User: The target is the halobacterial output domain-containing protein from Halococcoides cellulosivorans.

Target sequence: MAPSTAVVETVAYATDRDPTTLDPLYEAIDPDALDRLIRSSADRSAEAVVRFSYLDCTITVRADGTVVVDR

Starting antibody Fv, with each chain numbered sequentially: VH: EVKLEESGGGLVQPGGSMKLSCVASRFPLALLSINWVRQSPEKGLEWVAQIKTAVKGLATHYAESVKGRFTISRDDSKSSVYLQMNNLRAEDTGIYYCTGPFGRNWGQGTLVTVSA VL: DIVMTQAAPSVPVTPGESVSISCRSSKSLLDSNGYSKLYWFLQRPGQSPQLLIYRASNRASGVPDRFSGSGSGTAFTLRISRVEAEDVGVYYCMQTLEFPYTFGAGTKLELK

Backbone model:
Amino acid sequence: MAPSTAVVETVAYATDRDPTTLDPLYEAIDPDALDRLIRSSADRSAEAVVRFSYLDCTITVRADGTVVVDR
Amino acid sequence: EVKLEESGGGLVQPGGSMKLSCVASRFPLALLSINWVRQSPEKGLEWVAQIKTAVKGLATHYAESVKGRFTISRDDSKSSVYLQMNNLRAEDTGIYYCTGPFGRNWGQGTLVTVSA
Amino acid sequence: DIVMTQAAPSVPVTPGESVSISCRSSKSLLDSNGYSKLYWFLQRPGQSPQLLIYRASNRASGVPDRFSGSGSGTAFTLRISRVEAEDVGVYYCMQTLEFPYTFGAGTKLELK
Repeated sequence: MAPSTAVVETVAYATDRDPTTLDPLYEAIDPDALDRLIRSSADRSAEAVVRFSYLDCTITVRADGTVVVDR
Repeated sequence: EVKLEESGGGLVQPGGSMKLSCVASRFPLALLSINWVRQSPEKGLEWVAQIKTAVKGLATHYAESVKGRFTISRDDSKSSVYLQMNNLRAEDTGIYYCTGPFGRNWGQGTLVTVSA
Repeated sequence: DIVMTQAAPSVPVTPGESVSISCRSSKSLLDSNGYSKLYWFLQRPGQSPQLLIYRASNRASGVPDRFSGSGSGTAFTLRISRVEAEDVGVYYCMQTLEFPYTFGAGTKLELK
């Protein structure tokens, strides 16, 4: 699963919403650029690569592609 | 969120050149399209230029009033966006801001004064 | 170019009152997905503009719920319930439907 898709789906789950009804991620960041950044990470560790706000959540995307959502 | 910080403004004569910088911190610039927007008492807020991300081919767009004179560029390895301004005119005077997508984040601005 | 018109250059208000600020565009701002590409910004004295509302009706992160946006097509309204002193400043609308992005001239909110 692409990191950008994982962000949308994780936020949908955390907020009890349908993923198709959420605001577009591109209002905050370029989702294709996020996917490329995580894909190119040589480290593949659990360390945070990116942290940003989306739909009043704090999103952390780790080098291994793991997405963490804090409300 | 991203912190944007502009620099490079100052006083310049008409016909002169100046290069502005916008440095991003706390967030990877590579994830963001970046705009330059300027503000003057006469014209208010005026969008100047945009550069897309590398995955979007670094595509650029310009306001007609600056096309051919201004060049926006980026260096993601330095977390920086630039605005090269050539053949400056009095009407280019203003505070120049860099912004994230759709005006999501704004720097503090840098003043450009074009005066004889 | 799309012309953005904010007819009122200033709006006086007493703290605690509600106010509305209008913005009109010279063409419809609906994109092919049905989103209105209209954005509201507040510039407080001595500060940079900050995003309040994106796509006509969505509050940006951290913006109090007393700010709300409405409208579609060519007519848009920013409503501020129970105005506080910190709400003083100039409110701008901007369209992003097509390049060049364009702003309204601003509406200054002033305390009486």

Model: The structures and binding effects discussed here, however plausible, are computed rather than measured.

User: Would VH T53F/VL R55Q make the binder better? VH T53 hydrogen-bonds to target D30 and touches A33, while VL R55 forms salt bridges with target D23 and E27.

Model: Probably not; predicted binding is far worse, with no reliable pose. Both substitutions remove partners for acidic side chains, and phenylalanine may be too bulky, but their effects cannot be separated.

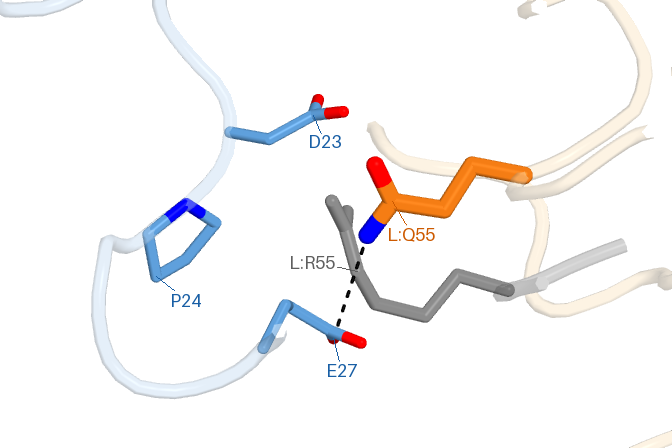
VL R55Q by target D23, P24 and E27, with the old side chain gray, the new one orange and the target blue. The close-ups each come from a single predicted structure, whose polar contacts are dashed; only those that persist from model to model count as bonds in the text.

User: Does VH P28V/A30S/K56N/F102A weaken or strengthen the grip? P28 contacts target V50, A30 grazes target A33, K56 pairs with target D30 and D32, and F102 rests on target Y26 and E27.

Model: It is predicted to weaken it. VH N56 keeps only a hydrogen bond to target D30, VH A102 loses contact, and VH V28 and S30 hardly engage. Giving up two salt bridges and an aromatic surface plausibly explains the decline.

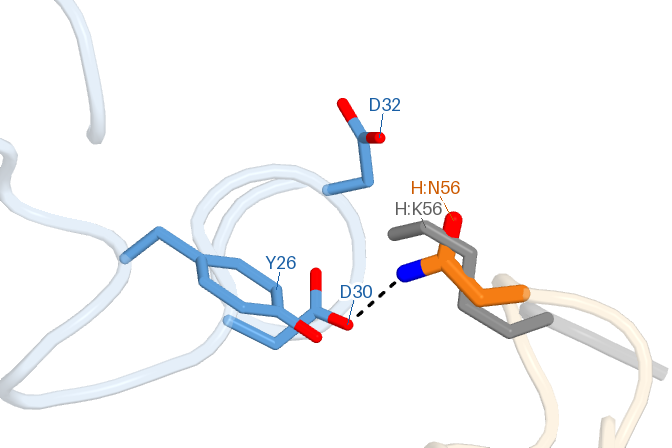
VH K56N near target Y26, D30 and D32.

User: Is VH F27W/L31F likely to strengthen binding? Both sit in CDR-H1, with F27 against target I29, V50, R51 and F52, and L31 against target A33, L34, L37 and V50.

Model: No, it probably weakens it greatly, and the pose becomes uncertain. Enlarging two side chains together may overfill this hydrophobic patch, though neither can be blamed individually.

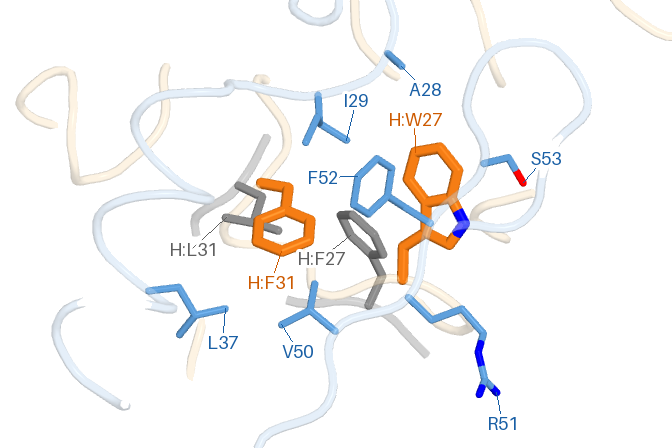
VH F27W/L31F among target I29, L37, V50 and F52.

User: Is binding impaired by VH L31M/VL Y35A? VH L31 occupies that same patch, and VL Y35 lies against target P24.

Model: Yes, the prediction is that it is impaired. VH M31 keeps leucine's contacts and adds target I29, but VL A35 no longer reaches the target, and VH T53 loses target A33. Losing the ring against proline may be the cost, although flexible methionine could contribute.

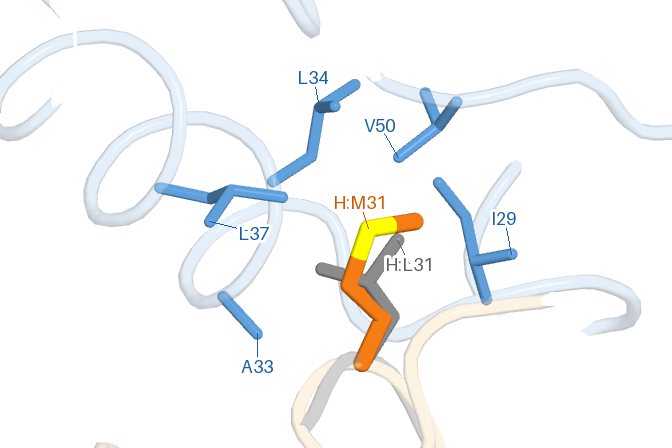
VH L31M with target I29, A33, L34, L37 and V50.

User: Would VH L31W with VL Y35V/Y54G/S61D improve the binder? Besides the contacts of VH L31 and VL Y35, framework residue VL Y54 hydrogen-bonds to target D23, and VL S61 brushes target D56.

Model: Probably not; it looks far worse, and no dependable pose emerges. Tryptophan may crowd the patch, two tyrosine contacts are given up, and the new aspartate could repel target D56.

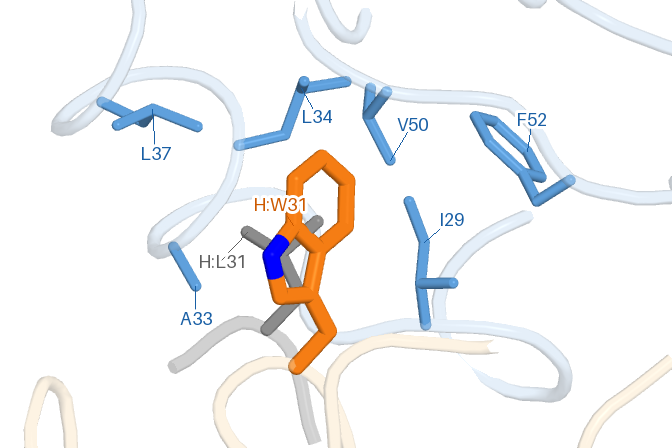
VH L31W beside target L34, L37, V50 and F52.

User: Does VH F27Y/R104S loosen or tighten the grip? F27 covers the target strand around V50 to F52, and R104, in CDR-H3, touches target A28.

Model: It is expected to loosen it, and the pose is unresolved. A hydroxyl may suit the hydrophobic patch poorly, or removing a positive charge may hurt against this acidic surface.

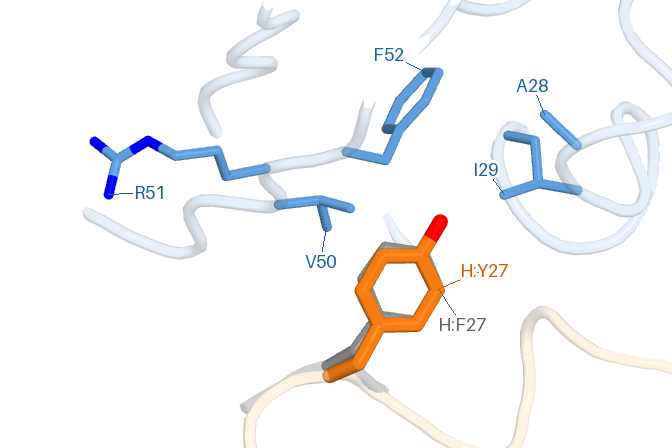
VH F27Y by target I29, V50, R51 and F52.

User: Is VL Y39A/R55Y likely to strengthen binding? Y39 hydrogen-bonds to target E27, and R55 bridges target D23 and E27.

Model: No, it is probably neutral, so the starting design remains the current lead. VL A39 loses contact and the salt bridges of VL R55 and K37 disappear. However, VL Y55 lies against target P24 and E27, and VL N58 gains a hydrogen bond to target D23, which may offset the losses.

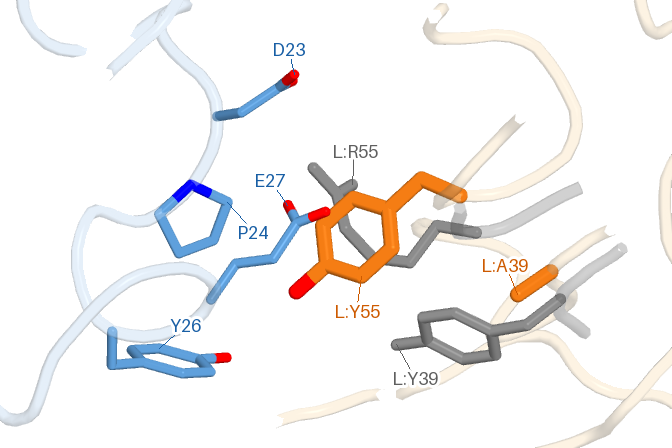
VL Y39A/R55Y near target D23, P24, Y26 and E27.

User: Is binding impaired by VH L31S/P101M/R104W with VL Y35W? VH L31 sits in the hydrophobic patch, VH P101 skims target Y26 to A28, VH R104 touches target A28, and VL Y35 touches target P24.

Model: Yes, severely in the prediction, which gives no trustworthy pose. Serine probably leaves the patch underfilled, while the three larger side chains might clash.

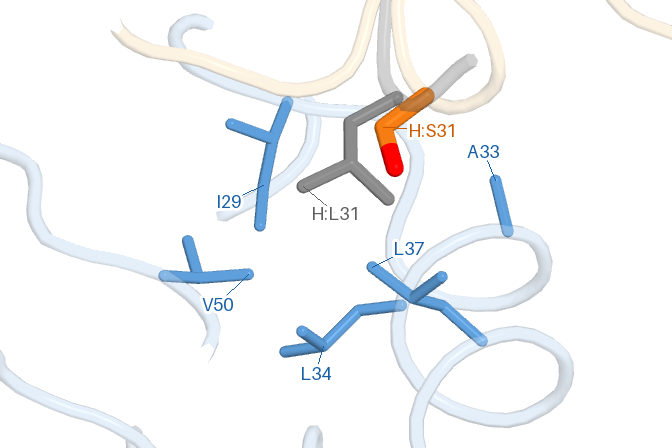
VH L31S laid onto the earlier design's pose, with target I29, A33, L34, L37 and V50.

User: Would VH T53H/P101L make the binder better? T53 hydrogen-bonds to target D30, and P101 only just reaches target Y26 to A28.

Model: Probably not; it looks far worse, with no settled pose. Like phenylalanine earlier, histidine may be too large for threonine's place, but leucine could also be responsible.

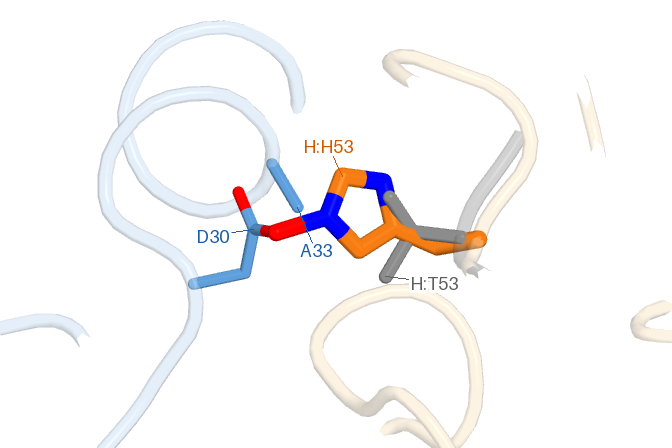
VH T53H next to target D30 and A33.

User: Does VH P101Q/VL S61P weaken or strengthen the grip? The old residues make only glancing contacts, VH P101 with target Y26 to A28 and VL S61 with target D56.

Model: It is predicted to strengthen it, and this variant becomes the current lead. VH Q101 hydrogen-bonds to the backbone of target Y26 and contacts A28 and I29. VL P61 meets target S53, and VL Y54 gains target E27. Glutamine's amide offers a bond that the methionine and leucine side chains cannot, which may explain the gain, though the proline could share the credit.

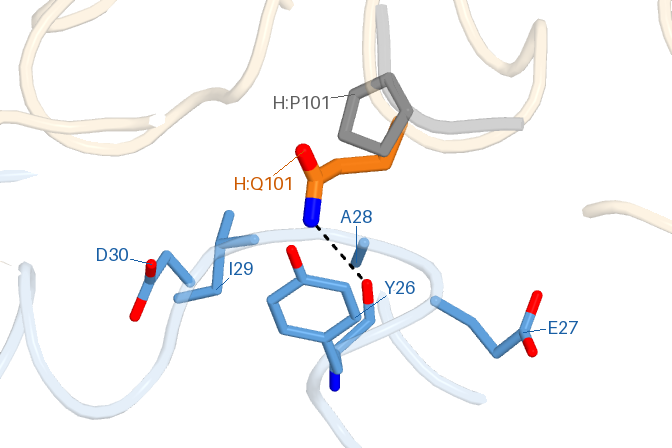
VH P101Q with target Y26, E27, A28, I29 and D30.

User: Is VH L31I/VL R55Y likely to strengthen binding? VH L31 covers target A33, L34, L37 and V50 and shares a backbone hydrogen bond with D30. VL R55 pairs with target D23 and E27.

Model: Yes, likely, and both substitutions join the current lead. VH I31 keeps the backbone bond and trades target V50 for I29. VL Y55 rests on target P24 and hydrogen-bonds to E27, while VL N58 bonds to target D23. With VL Y39 present this time, neutral hydrogen bonds and packing seem to replace the salt bridges well, although isoleucine's share is unknown.

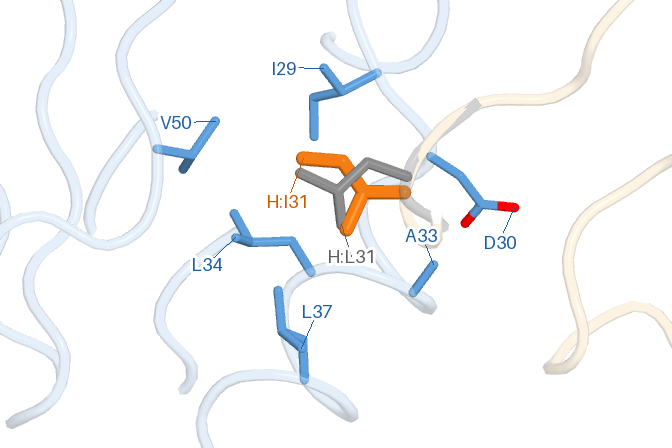
VH L31I among target I29, D30, A33, L34, L37 and V50.

User: Is binding impaired by VH P28D/K52L with VL Y39G/Y55W? VH P28 contacts target L37 and V50, VH K52 grazes target Y26, and both VL tyrosines hydrogen-bond to target E27.

Model: Yes, predicted binding falls sharply. VL W55 still touches target P24 and E27, but both tyrosine hydrogen bonds vanish, as does that of VL N58. VH L52 and VL G39 make no lasting contact. VH D28 keeps only target L37, putting a charge where it is probably unwelcome.

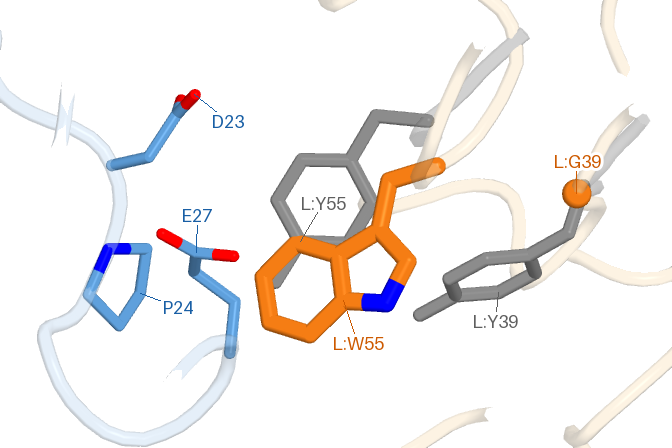
VL Y39G/Y55W by target D23, P24 and E27.

User: Would VH I31L/T53V/F102S with VL Y55R improve the binder? VH I31 sits in the hydrophobic patch, VH T53 bonds to target D30, VH F102 covers target Y26 and E27, and VL Y55 bonds to target E27.

Model: Probably not; it looks far worse. The two reversions restore their old contacts but undo the previous gain. VH V53 packs like threonine without the hydrogen bond, and VH S102 bonds to target E27 but gives up the aromatic packing. These losses probably add up.

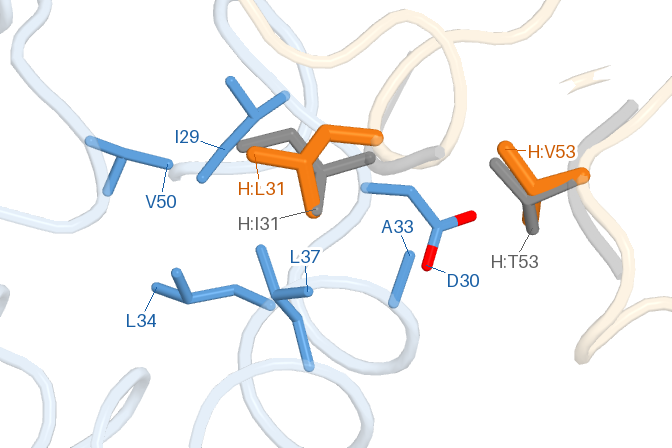
VH I31L/T53V with target D30, A33, L34, L37 and V50.

User: Does VH F102L/VL Y55F loosen or tighten the grip? VH F102 lies on target Y26 and E27, while VL Y55 touches target P24 and bonds to E27.

Model: The modelled grip loosens. VH L102 retains both neighbours, but VL F55 keeps only target P24. That points to the tyrosine hydroxyl as valuable, though leucine may also fit less well than a ring.

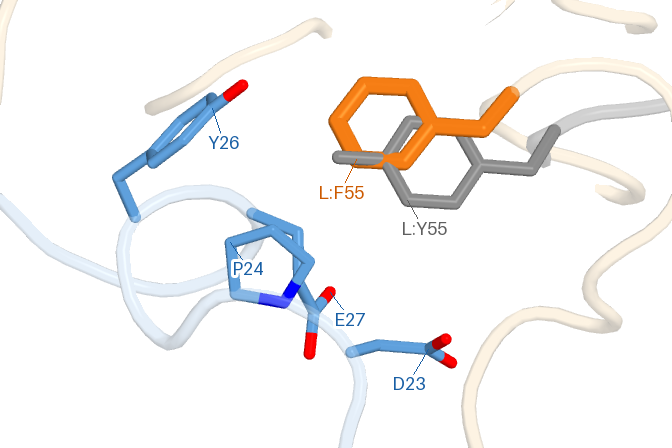
VL Y55F near target D23, P24, Y26 and E27.

User: Is VH I31L/L32M/V55A with VL Y55R likely to strengthen binding? VH I31 and L32 both touch target I29, VH V55 lies along target D32, A33 and R36, and VL Y55 contacts target P24 and E27.

Model: No, it probably weakens it greatly. VH M32 loses contact, VH A55 no longer reaches target R36, and VL N58 loses its bond. The restored salt bridges and a new bond from the VH A54 backbone to target R36 apparently cannot compensate.

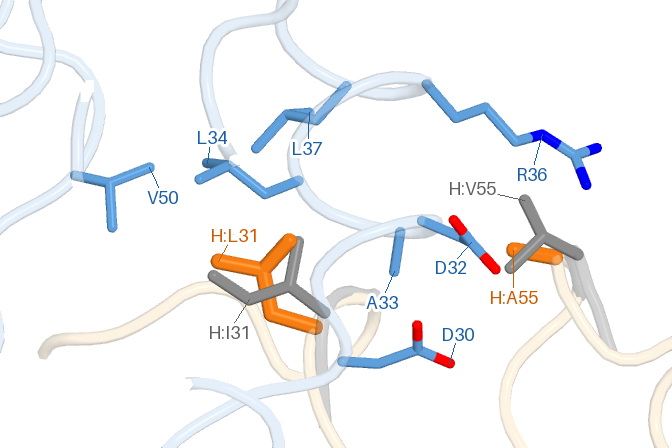
VH I31L/V55A beside target D32, A33, L34, R36 and L37.

User: Is binding impaired by VH F27W/P28I/K52N with VL P61K? VH F27 contacts target V50 and F52, VH P28 contacts target L37 and V50, VH K52 skims target Y26, and VL P61 touches target S53.

Model: Not at all; predicted binding is enhanced, and this becomes the current lead. VH W27 shifts to target L37 and A48, while VH I28 takes over target V50 and F52. VL K61 reaches target S53, D56 and C57, and VH N52 stays marginal. Broader hydrophobic coverage and a lysine near aspartate may both help. Tryptophan evidently can fit, so its earlier setback probably depended on the surrounding residues, such as VH F31.

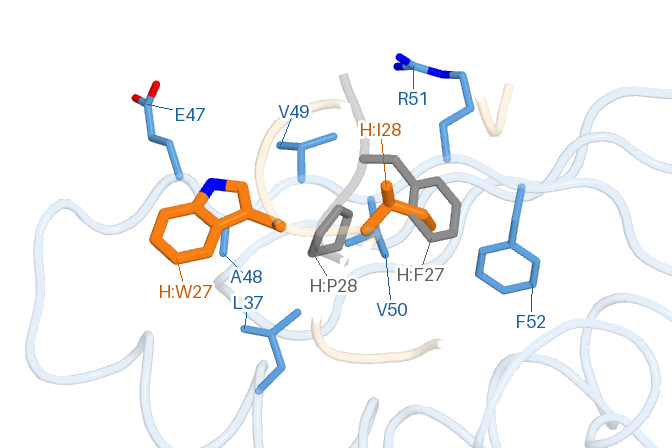
VH F27W/P28I with target L37, A48, V50 and F52, the old binder laid onto the new pose.

User: Would VH I31S/L32E make the binder better? I31 contacts target I29, A33, L34, L37 and V50, and L32 touches target I29.

Model: Probably not; it looks far worse, and the pose is no longer reliable. Both substitutions remove hydrophobic surface, and glutamate may also be repelled by target D30.

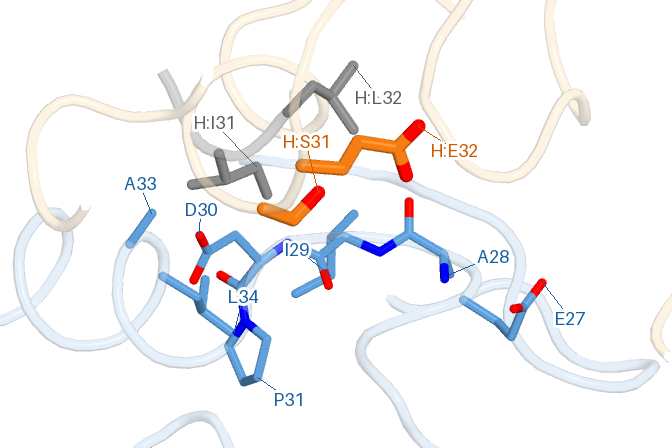
VH I31S/L32E laid onto the earlier design's pose, near target I29, D30, A33 and L34.

User: Which design is best overall?

Model: It carries VH F27W/P28I/L31I/K52N/P101Q and VL R55Y/S61K. Its predicted binding is far better than the start's, with a confidently modelled interface.

Final sequence: VH: EVKLEESGGGLVQPGGSMKLSCVASRWILAILSINWVRQSPEKGLEWVAQINTAVKGLATHYAESVKGRFTISRDDSKSSVYLQMNNLRAEDTGIYYCTGQFGRNWGQGTLVTVSA VL: DIVMTQAAPSVPVTPGESVSISCRSSKSLLDSNGYSKLYWFLQRPGQSPQLLIYYASNRAKGVPDRFSGSGSGTAFTLRISRVEAEDVGVYYCMQTLEFPYTFGAGTKLELK

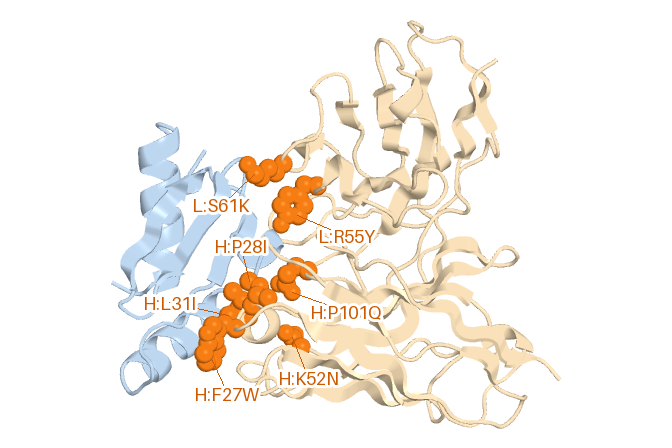
The final complex, with the target pale blue, the binder pale orange and side chains that differ from the start as orange spheres.

User: What does this target want from a binder?

Model: The predictions favor hydrophobic cover for target I29, L34, L37, V50 and F52, supplied by VH W27, I28, L32 and a medium-sized, branched I31. Around it, they favor partners for the target's acids: VH T53 and K56 for D30, K56 also for D32, VH R104 and VL Y39 and Y55 for E27, and VL Y54 and N58 for D23. VH Q101 adds a bond to the target backbone, VH F102 and VL Y35 lay rings against target Y26 and P24, and VH V55 and VL K61 extend the edges.

The predictions disfavor aromatic or small polar residues at VH 31, rings at VH 53, acids in CDR-H1, shrinking VH F102 and stripping the hydroxyl from VL Y55. Since every variant combines substitutions, these single-position preferences remain inferences.